# Antibody Fv design against an antitoxin Xre/MbcA/ParS-like toxin-binding domain-containing protein

Target sequence, from Gammaproteobacteria: MNIRDGLPASRLAEFESTVSRVPAMLNILELRSSGARPAYRQATETLALTLLTFGTPDEARHYLHKRTSRLAGTTPLACIKDSDASCEMVIEDLFRIIEGYVF

Starting heavy (HC) and light (LC) variable domains, each numbered sequentially: VH: QVQLQQSGAEVKKPGESLKISCKGSGYNFEYFLLGWVRQMPGKGLEWMGIIAQLTSETRYSPSFQGQVTISADKSISTAYMQWSSLKASDTAMYYCARTETFSPPREGRQNDITFDIWGQGTMVTVSS VL: DIQMTQSPSTLSASVGDRVTITCRASQSTNIPVAWYQQKPGKAPKLLIYQTSKLESGVPSRFSGSESGTEFTLTISSLQPDDFATYYCQQASTSTITFGQGTKLEIK

Modelled complex:
């Protein structure tokens, strides 16, 4: 699945800019640099979408580290690190949050 | 290519039911909101309602609450508008249109609902 | 509930003219406004979102602005393709309303 196909053209420039900034933001998000799974393109993009969804690094960090029943009791960060399939679960959760901003 | 393809024109009599469709392609249908807009002959645009595809939540314009039903089947990337009993005053062009909102709740940014991709329209004519 | 009153209802202009179309909000609020172009028999097309941002693929002769409760669509040099009906839209999530439209006709 391509995150860009879920974003309107008006948001794509901000998304791409955010993707490019993800490596510089790993410490603010409290992501360990050593022993961490190597970043995949989908993992980097999912972190960028998280930053866009919450608007601040602090709120994005909180989301990433909090266990939730929507993800079978695990954290979004653990899902992002695990596989492309579990990354897609986080992507869907983020879009569900985005859609909820209207309601 | 991003498209919203609507079902064909309808000619109906008062009291009949109707369900019209809007199929999305070329994008992740379920990740966008979908809105419906009415245009009576020779008149302007009227927002009718929106649906969130992932949650199935709907919101209707007060003028249309209880008058129509908006629904979707995300497994086939299709949204619907449905009347249980048509009136002559329902004669109009009906558009579906894609929208999204994207703002954190605390930032003071306003979410906006703008319609960036439109279907071609379904003309509904209701006459005796 | 925010009403959007659009003026004028009809505007006659010549190719090359600078034209403005105005949409007035019934309340003094910080609302996002969108602008749409509609040609006869066609669906509306988004031109401007968030009051002043140009949608991708829309010519740069189109611009949007605001002052107080007034929102303005400007076409800097009218082209033959621009003769159409234009609608403003109050785009906030609390209210979604369209202006009644401005028909831009060739003089």
């Amino acid at each position: 699945m391509n995150i860009r196909d879920g974003l309107p053209a008006s948001r794509l420039a901000e998304f791409e800019s955010t993707v490019s900034r993800v490596p510089a933001m790993l410490n603010i998000l409290e992501l360990r640099s050593s022993g961490a799974r190597p970043a995949y393109r989908q993992a980097t993009e999912t972190l960028a979408l998280t930053l866009l969804t919450f608007g601040t690094p602090d709120e994005a960090r909180h989301y990433l580290h909090k266990r939730t029943s929507r993800l079978a009791g695990t954290t979004p960060l653990a899902c992002i690190k695990d596989s492309d399939a579990s990354c897609e679960m986080v992507i869907e959760d983020l879009f569900r949050i985005i859609e909820g901003y209207v309601f | 290519q991003v498209q919203l393809q609507q079902s064909g024109a309808e000619v109906k009599k008062p009291g009949e039911s109707l369900k019209i469709s809007c199929k999305g392609s070329g994008y992740n249908f379920e990740y966008f909101l979908l809105g419906w807009v009415r245009q009576m002959p020779g008149k302007g645009l009227e927002w009718m309602g929106i649906i969130a595809q992932l949650t199935s939540e709907t919101r209707y314009s007060p003028s249309f609450q209880g008058q129509v039903t908006i629904s979707a089947d995300k497994s086939i990337s299709t949204a619907y508008m449905q009347w249980s009993s048509l009136k002559a005053s329902d004669t109009a062009m009906y558009y579906c249109a894609r929208t999204e909102t994207f703002s954190p709740p605390r930032e003071g940014r306003q979410n906006d609902i703008t319609f960036d991709i439109w279907g071609q329209g379904t003309m509904v004519t209701v006459s005796s | 509930d925010i009403q959007m009153t659009q003026s004028p209802s009809t505007l006659s202009a010549s190719v090359g003219d600078r034209v403005t179309i105005t949409c007035r909000a019934s309340q003094s609020t910080n609302i996002p406004v969108a602008w749409y172009q509609q040609k006869p028999g066609k669906a509306p097309k988004l031109l401007i979102y968030q009051t002043s941002k140009l949608e991708s693929g829309v010519p740069s002769r189109f611009s949007g602005s605001e002052s107080g409760t007034e929102f303005t669509l400007t076409i800097s040099s009218l082209q033959p393709d621009d003769f159409a009906t234009y609608y403003c839209q109050q785009a906030s999530t609390s209210t979604i309303t369209f202006g009644q439209g401005t028909k831009l006709e060739i003089k």

All structures and outcomes here were computed, and no affinity was measured.

## Round 1: HC Ala52Gly/Glu57Asn

In CDR-H2, HC Ala52 packed against target Glu99 and Phe103, and HC Glu57 against Phe103. The double mutant was predicted to associate more readily than the starting design and became the best design so far.

Gly52 only grazed the target, while Asn57 stayed against Phe103. HC Thr55 gained a backbone hydrogen bond to Glu99, and HC Glu30 no longer sat close to the like-charged target Glu92. Removing an acid near Glu99 may have helped, although neither mutation was tested alone.

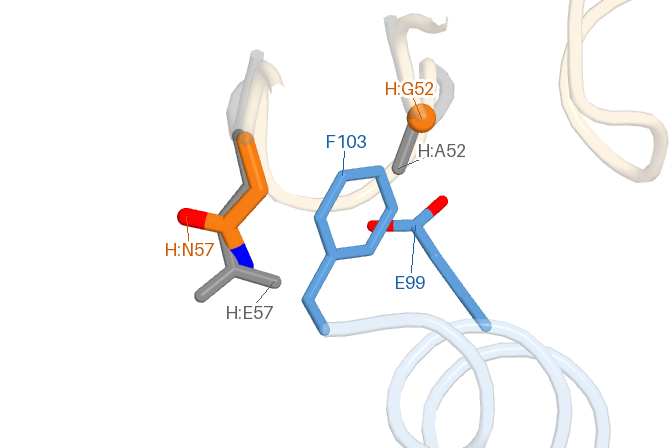
HC Ala52Gly/Glu57Asn beside target Glu99 and Phe103, with old side chains gray, new ones orange and target residues blue. Here and below, any dashes link polar atoms that lie close in one sampled model; only those that persist from model to model count as bonds in the text.

## Round 2: HC Leu33Phe/Glu100Ser/Phe102Gly and LC Ser92Arg

HC Leu33 touched target Glu99, Val102 and Phe103. HC Glu100 lay against Pro8 and hydrogen-bonded to Ser10, HC Phe102 contacted Arg11, Leu52 and Ile98, and LC Ser92 had no steady partner. The variant's computed affinity stayed about level with the best design so far, and it was not kept.

Phe33 retained leucine's partners, Ser100 and Gly102 hardly reached the target, and Arg92 found no contact. The two shortened CDR-H3 side chains may have contributed little, unless another mutation masked their loss.

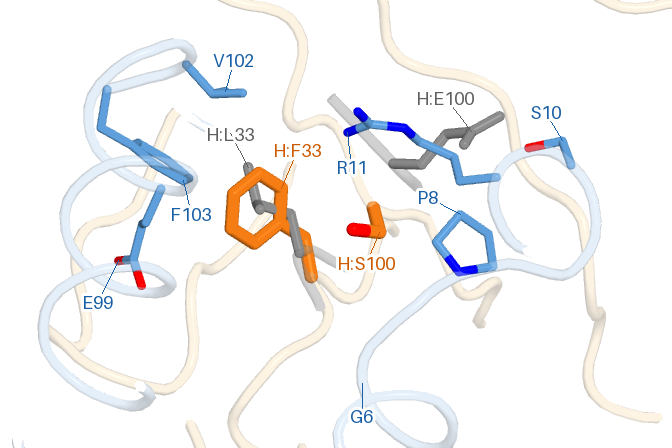
HC Leu33Phe and Glu100Ser with target Gly6, Pro8, Ser10, Arg11, Glu99, Val102 and Phe103.

## Round 3: HC Ser103Tyr

HC Ser103, in CDR-H3, only brushed target Tyr101. The prediction was that Ser103Tyr strengthened binding, and it was carried forward.

The tyrosine packed against target Arg11. An aromatic ring can lie along an arginine side chain and interact with its charge, so it probably used a surface that serine was too short to reach.

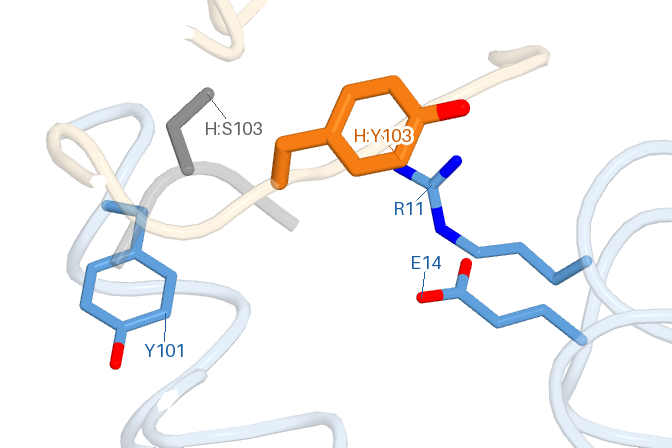
HC Ser103Tyr with target Arg11, Glu14 and Tyr101.

## Round 4: HC Ile50Ala

HC Ile50, in CDR-H2, rested against Phe103, the target's last residue. In the model, Ile50Ala behaved as a poorer binder than the best design so far, so isoleucine stayed.

Alanine scarcely reached the ring. New packing between HC Thr101 and target Val102 apparently could not make up for the lost hydrophobic cover on Phe103.

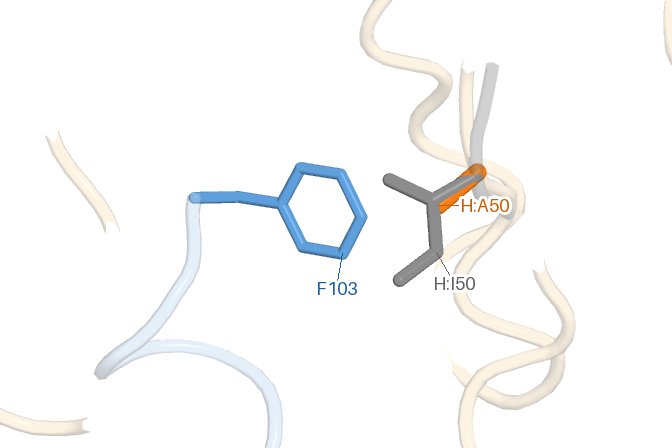
HC Ile50Ala beside target Phe103.

## Round 5: HC Asn28Ile

HC Asn28, in CDR-H1, hydrogen-bonded to the backbone of target Asn2, packed on Asp5 and shared a backbone-to-backbone hydrogen bond with it. Asn28Ile improved predicted affinity and joined the best design so far.

Isoleucine gave up the Asn2 bond, kept the Asp5 interactions and extended its packing to Gly6. HC Arg59 also came to rest on target Val102. Covering the helix surface at Gly6 may have been worth more than an exposed hydrogen bond competing with water.

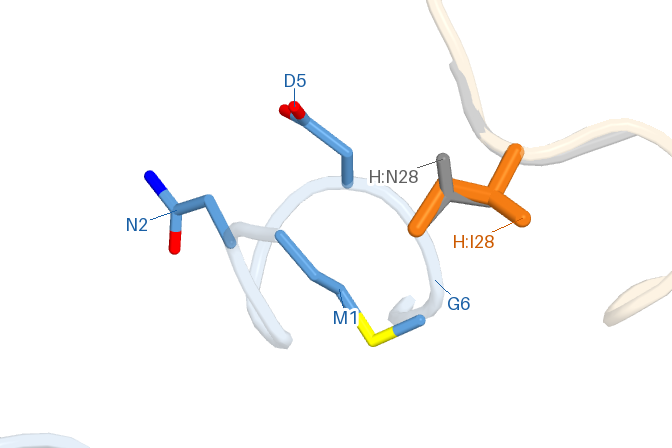
HC Asn28Ile with target Met1, Asn2, Asp5 and Gly6.

## Round 6: HC Pro105Ile

At this stage, HC Pro105 in CDR-H3 had no steady contact with the target. The Pro105Ile variant was predicted to associate far less readily than the best design so far and was dropped.

The mutant could not be placed on the target with confidence, so contacts offered no explanation. Proline restricts the backbone and may have been supporting the loop's shape in this particular sequence.

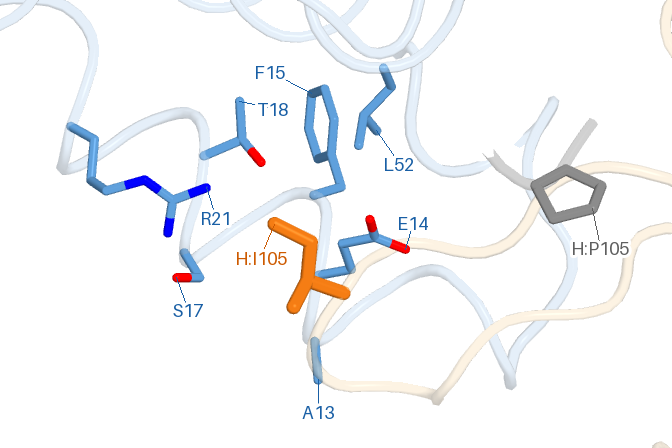
HC Pro105Ile laid onto the earlier design's pose, near target Ala13, Glu14, Phe15, Ser17, Thr18, Arg21 and Leu52.

## Round 7: HC Thr55Lys

HC Thr55, in CDR-H2, packed against target Glu99 and hydrogen-bonded to it through both backbone and side chain. The variant's computed affinity sank far below the best design so far, and threonine was retained.

No reliable binding orientation emerged. Although lysine might seem a natural partner for Glu99, target Arg96 lay alongside, and repulsion from it was one possible cause.

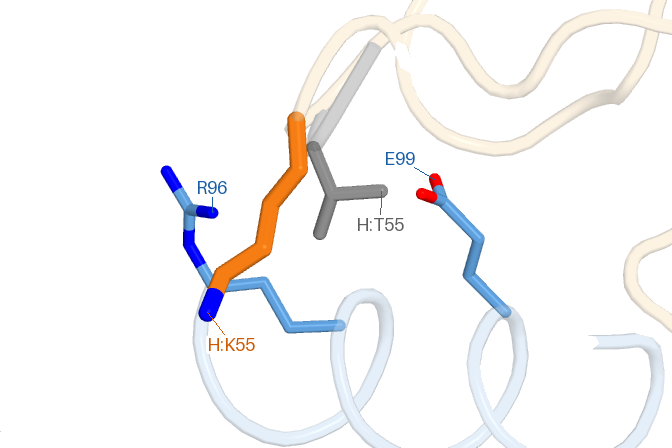
HC Thr55Lys laid onto the earlier design's pose, beside target Arg96 and Glu99.

## Round 8: HC Glu30Lys/Thr55Leu/Pro105Ile/Asn111Pro

Of these four HC residues, only Thr55 steadily engaged the target, through its packing and hydrogen bonds at Glu99. The combination was predicted to strengthen binding and became the best design so far.

Lys30 formed a salt bridge with target Glu92. Leu55 packed along Arg96 and Glu99 and kept the backbone bond to Glu99. Ile105 paired its backbone with that of Thr53 and packed against Thr53, Ile98 and Tyr101, while Pro111 settled on Tyr101 and Val102.

Elsewhere, HC Asn57 gained a hydrogen bond to Glu99 and HC Arg109 a backbone bond to Tyr101, and HC Lys74 was no longer near the like-charged Arg96. Packing was lost between HC Arg59 and Val102 and between HC Pro104 and Tyr101.

No single mutation could be credited. Since Pro105Ile had fared badly alone, its effect evidently depended on its companions, perhaps because Pro111 reshaped the loop.

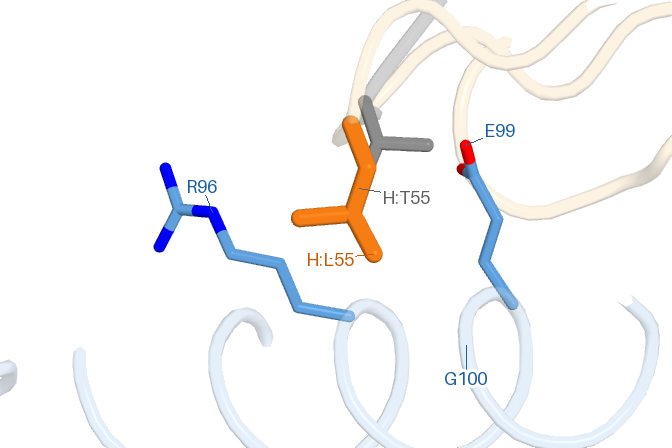
HC Thr55Leu with target Arg96, Glu99 and Gly100.

## Round 9: LC Ser94Ala

LC Ser94, in CDR-L3, made no lasting contact with the target. Ser94Ala behaved as a modelled binder roughly equivalent to the best design so far and was not adopted.

Alanine made no contact either, suggesting that the position lay outside the working interface.

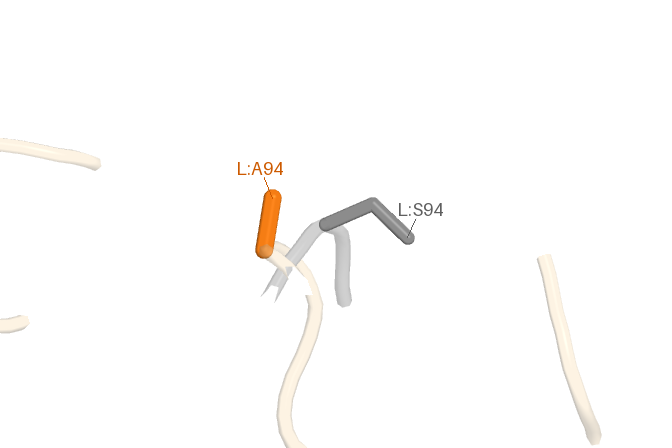
LC Ser94Ala, with no target residue close enough to be drawn.

## Round 10: HC Phe102Leu

HC Phe102 now packed against target Ile98. Phe102Leu left predicted affinity about where it was, and phenylalanine stayed.

Leucine lost that packing and merely skimmed Arg11. Together with the glycine in round 2, this suggested that the ring contributed little.

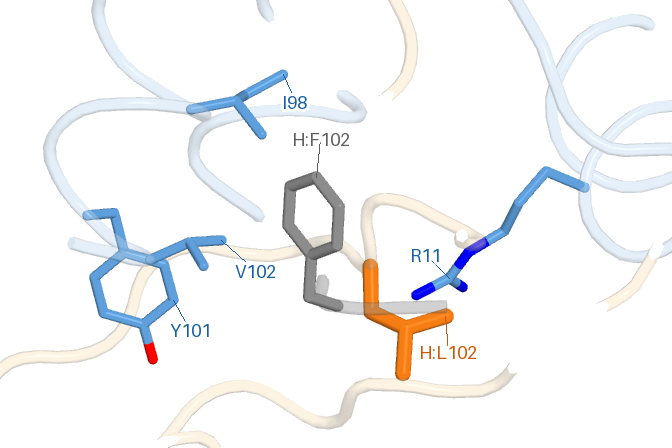
HC Phe102Leu with target Arg11, Ile98, Tyr101 and Val102.

## Round 11: HC Thr101Val

HC Thr101, in CDR-H3, made only glancing contact with target Arg11. The Thr101Val variant was expected to associate about as readily as the best design so far and was set aside.

Valine packed on target Val102. HC Tyr103 gained a backbone hydrogen bond to Arg11 and packing on Ile98, and HC Pro104 reached Phe54. However, HC Phe102 left Ile98 and HC Ile105 lost its hold on Thr53, so the gains and losses probably cancelled.

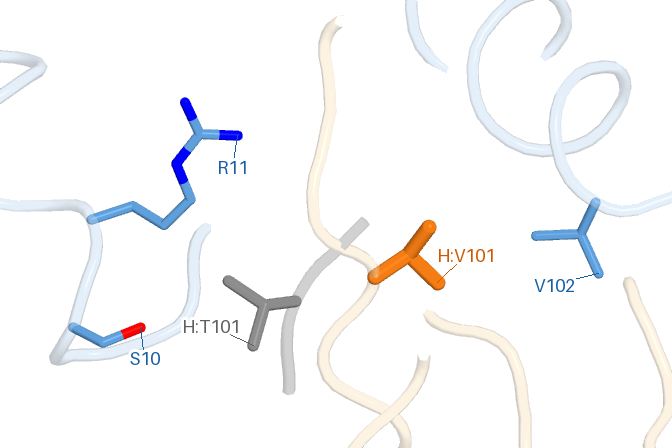
HC Thr101Val with target Ser10, Arg11 and Val102.

## Round 12: HC Leu33Phe

HC Leu33, in CDR-H1, lay against target Val102 and Phe103. With Leu33Phe alone, computed affinity remained close to that of the best design so far, and leucine was kept.

The ring held both contacts and added Glu99, while HC Ile28 picked up target Met1. Leucine apparently already covered the hydrophobic surface that mattered.

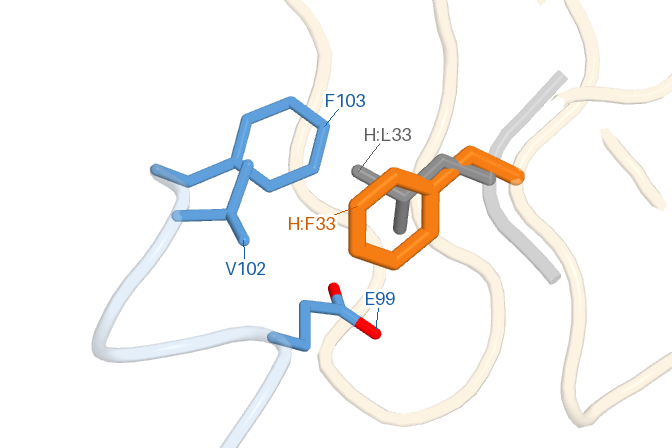
HC Leu33Phe with target Glu99, Val102 and Phe103.

## Round 13: HC Thr101Val and LC Ser94Ala

HC Thr101 grazed target Arg11, and LC Ser94 had no steady partner. The prediction was that mutating both left binding essentially unchanged, so the pair was not carried forward.

Val101 packed on target Ile98 and Val102, and Ala94 remained unengaged. HC Tyr103 again gained Arg11 and Ile98, while HC Phe102 lost Ile98 and HC Ile105 lost Thr53. The loop seemed to make much the same trade as in round 11.

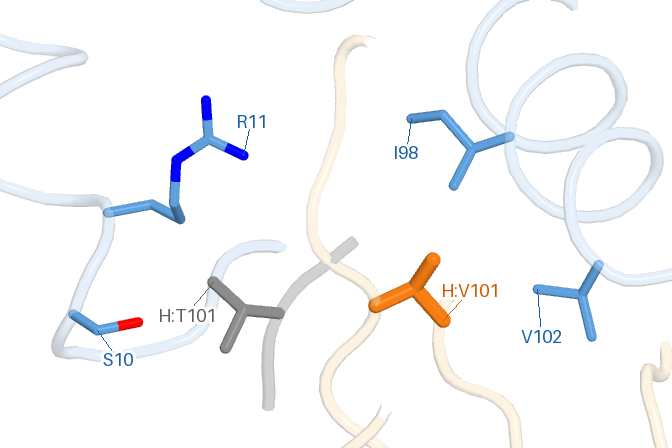
HC Thr101Val with target Ser10, Arg11, Ile98 and Val102.

## Round 14: HC Tyr27Phe/Tyr31Asn/Ile50Leu/Ile51Thr

HC Tyr31 packed against target Met1, Gly6, Ile91, Glu92 and Phe95 and hydrogen-bonded to Glu92. HC Ile50 rested on Phe103, while HC Tyr27 and Ile51 only brushed Asp5 and Phe103, respectively. In the model, this variant behaved as a weaker binder than the best design so far, and it was discarded.

Asn31 kept only Gly6 and Phe95. The other three positions retained their contacts, and HC Tyr103 gained packing on target Leu7 and Ile98. Losing the broad reach of Tyr31 was the likeliest cause, though that mutation was not isolated.

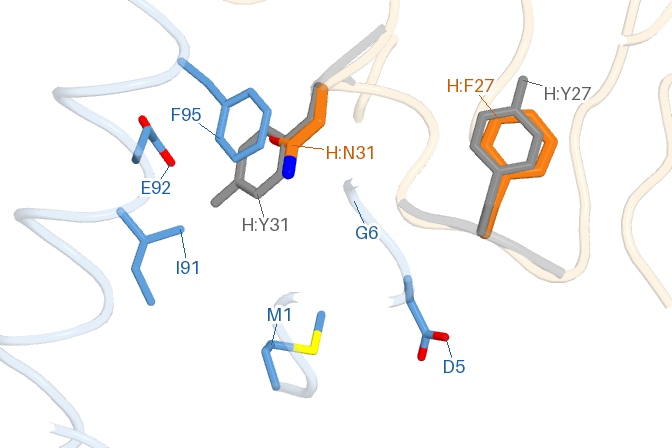
HC Tyr31Asn and Tyr27Phe with target Met1, Asp5, Gly6, Ile91, Glu92 and Phe95.

## Round 15: HC Asn57Lys

HC Asn57 hydrogen-bonded to target Glu99 and lay against Phe103. Asn57Lys made no clear difference to predicted affinity and was not kept.

Lysine stayed on Phe103 but lost the hydrogen bond and formed no salt bridge. HC Tyr103 gained packing on target Ile98, and HC Arg109 lost its backbone bond to Tyr101. The Asn57 bond appeared dispensable.

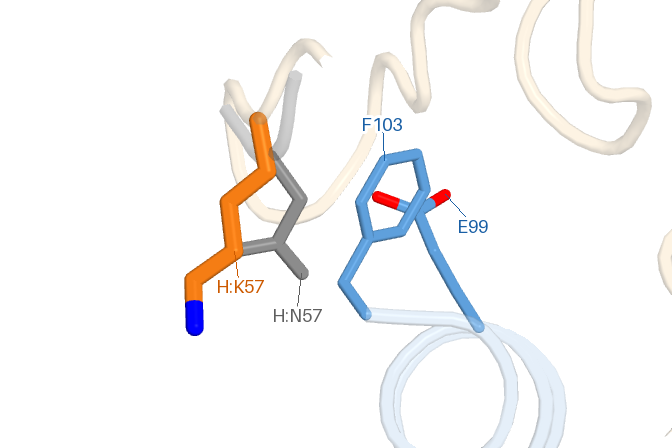
HC Asn57Lys beside target Glu99 and Phe103.

## Round 16: HC Asn57Arg

The same HC asparagine, bonded to target Glu99 and touching Phe103, was changed to arginine. This variant was predicted to associate about as readily as the best design so far, which remained in place.

Arginine also kept only the Phe103 contact. A positive charge here seemed tolerated but gained nothing from the nearby acid.

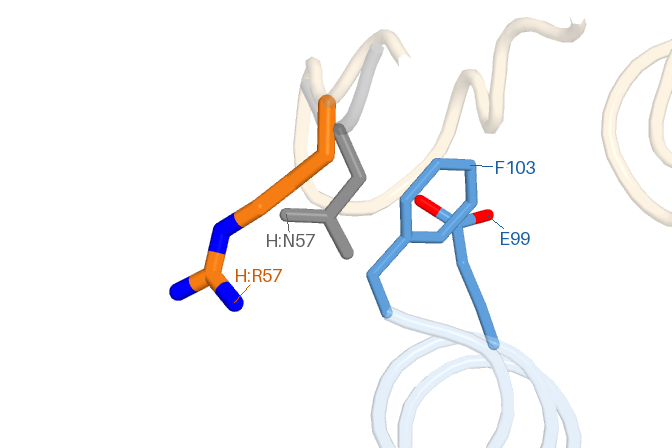
HC Asn57Arg beside target Glu99 and Phe103.

## Round 17: HC Arg106Asn

HC Arg106, in CDR-H3, hydrogen-bonded to the backbone of target Phe54. The variant's computed affinity held roughly level with the best design so far, and arginine stayed.

The shorter asparagine hardly reached Phe54 or Glu59, suggesting that the lost bond had added little.

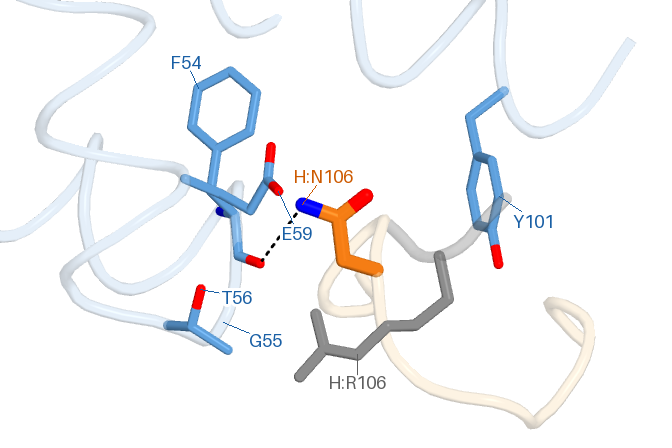
HC Arg106Asn with target Phe54, Gly55, Thr56, Glu59 and Tyr101.

## Round 18: HC Leu33Phe and LC Tyr49Ser

HC Leu33 packed on target Val102 and Phe103, and the LC framework residue Tyr49 on Ser10. Together, the mutations were predicted to leave binding much as it was, and neither was adopted.

Phe33 again added Glu99, while Ser49 lost touch with the target. Because Leu33Phe had been neutral alone, the Tyr49 contact was probably minor.

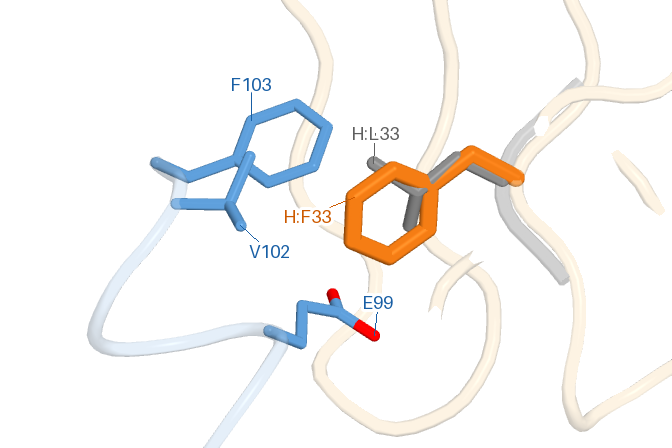
HC Leu33Phe with target Glu99, Val102 and Phe103.

## Final design

The best design overall came from round 8 and carried HC Asn28Ile/Glu30Lys/Ala52Gly/Thr55Leu/Glu57Asn/Ser103Tyr/Pro105Ile/Asn111Pro, with the LC unchanged. It was predicted to bind far better than the starting design, with a confidently modelled interface.

Final sequences: VH: QVQLQQSGAEVKKPGESLKISCKGSGYIFKYFLLGWVRQMPGKGLEWMGIIGQLLSNTRYSPSFQGQVTISADKSISTAYMQWSSLKASDTAMYYCARTETFYPIREGRQPDITFDIWGQGTMVTVSS VL: DIQMTQSPSTLSASVGDRVTITCRASQSTNIPVAWYQQKPGKAPKLLIYQTSKLESGVPSRFSGSESGTEFTLTISSLQPDDFATYYCQQASTSTITFGQGTKLEIK

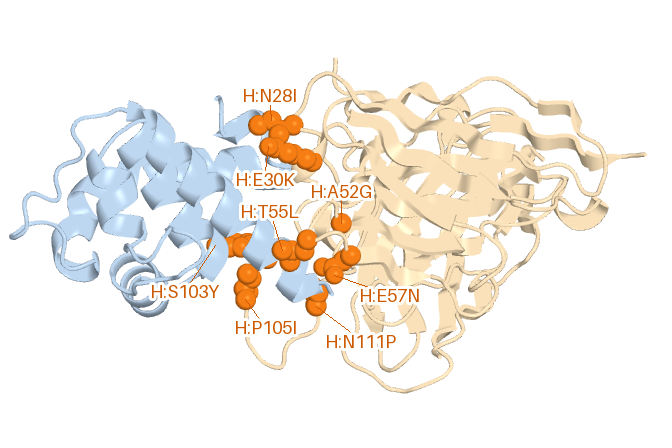
The final complex, with the target pale blue, the binder pale orange and side chains that differ from the start shown as orange spheres.

## What the predictions favored on this target

The HC carried nearly all of the interface, and the predictions favored hydrophobic cover of both target termini. Around target Tyr101, Val102 and Phe103, this came from HC Leu33, Ile50, Ile105, Pro111 and Ile113. Position 50 needed more bulk than alanine, while position 33 accepted leucine or phenylalanine. At the N-terminus, the predictions favored HC Ile28 over Asp5 and Gly6, and probably the large ring of HC Tyr31 reaching from Met1 to Phe95, with HC Phe32 alongside on Leu7 and Pro8.

Along the target helix from Glu92 to Glu99, the favored combination placed HC Lys30 opposite Glu92, Leu54 and Leu55 against Arg96 with backbone bonds to Glu99, and a non-acidic residue at 57. Most of these were never tested alone. Tyrosine at HC 103 helped when introduced beside target Arg11, although it had no steady contact in the final model.

The predictions argued against lysine at HC 55, alanine at HC 50, replacing HC Pro105 with isoleucine on its own and, less certainly, shrinking HC Tyr31. Little was gained or lost with the mutations tried at HC 101, 102 and 106 or in the LC.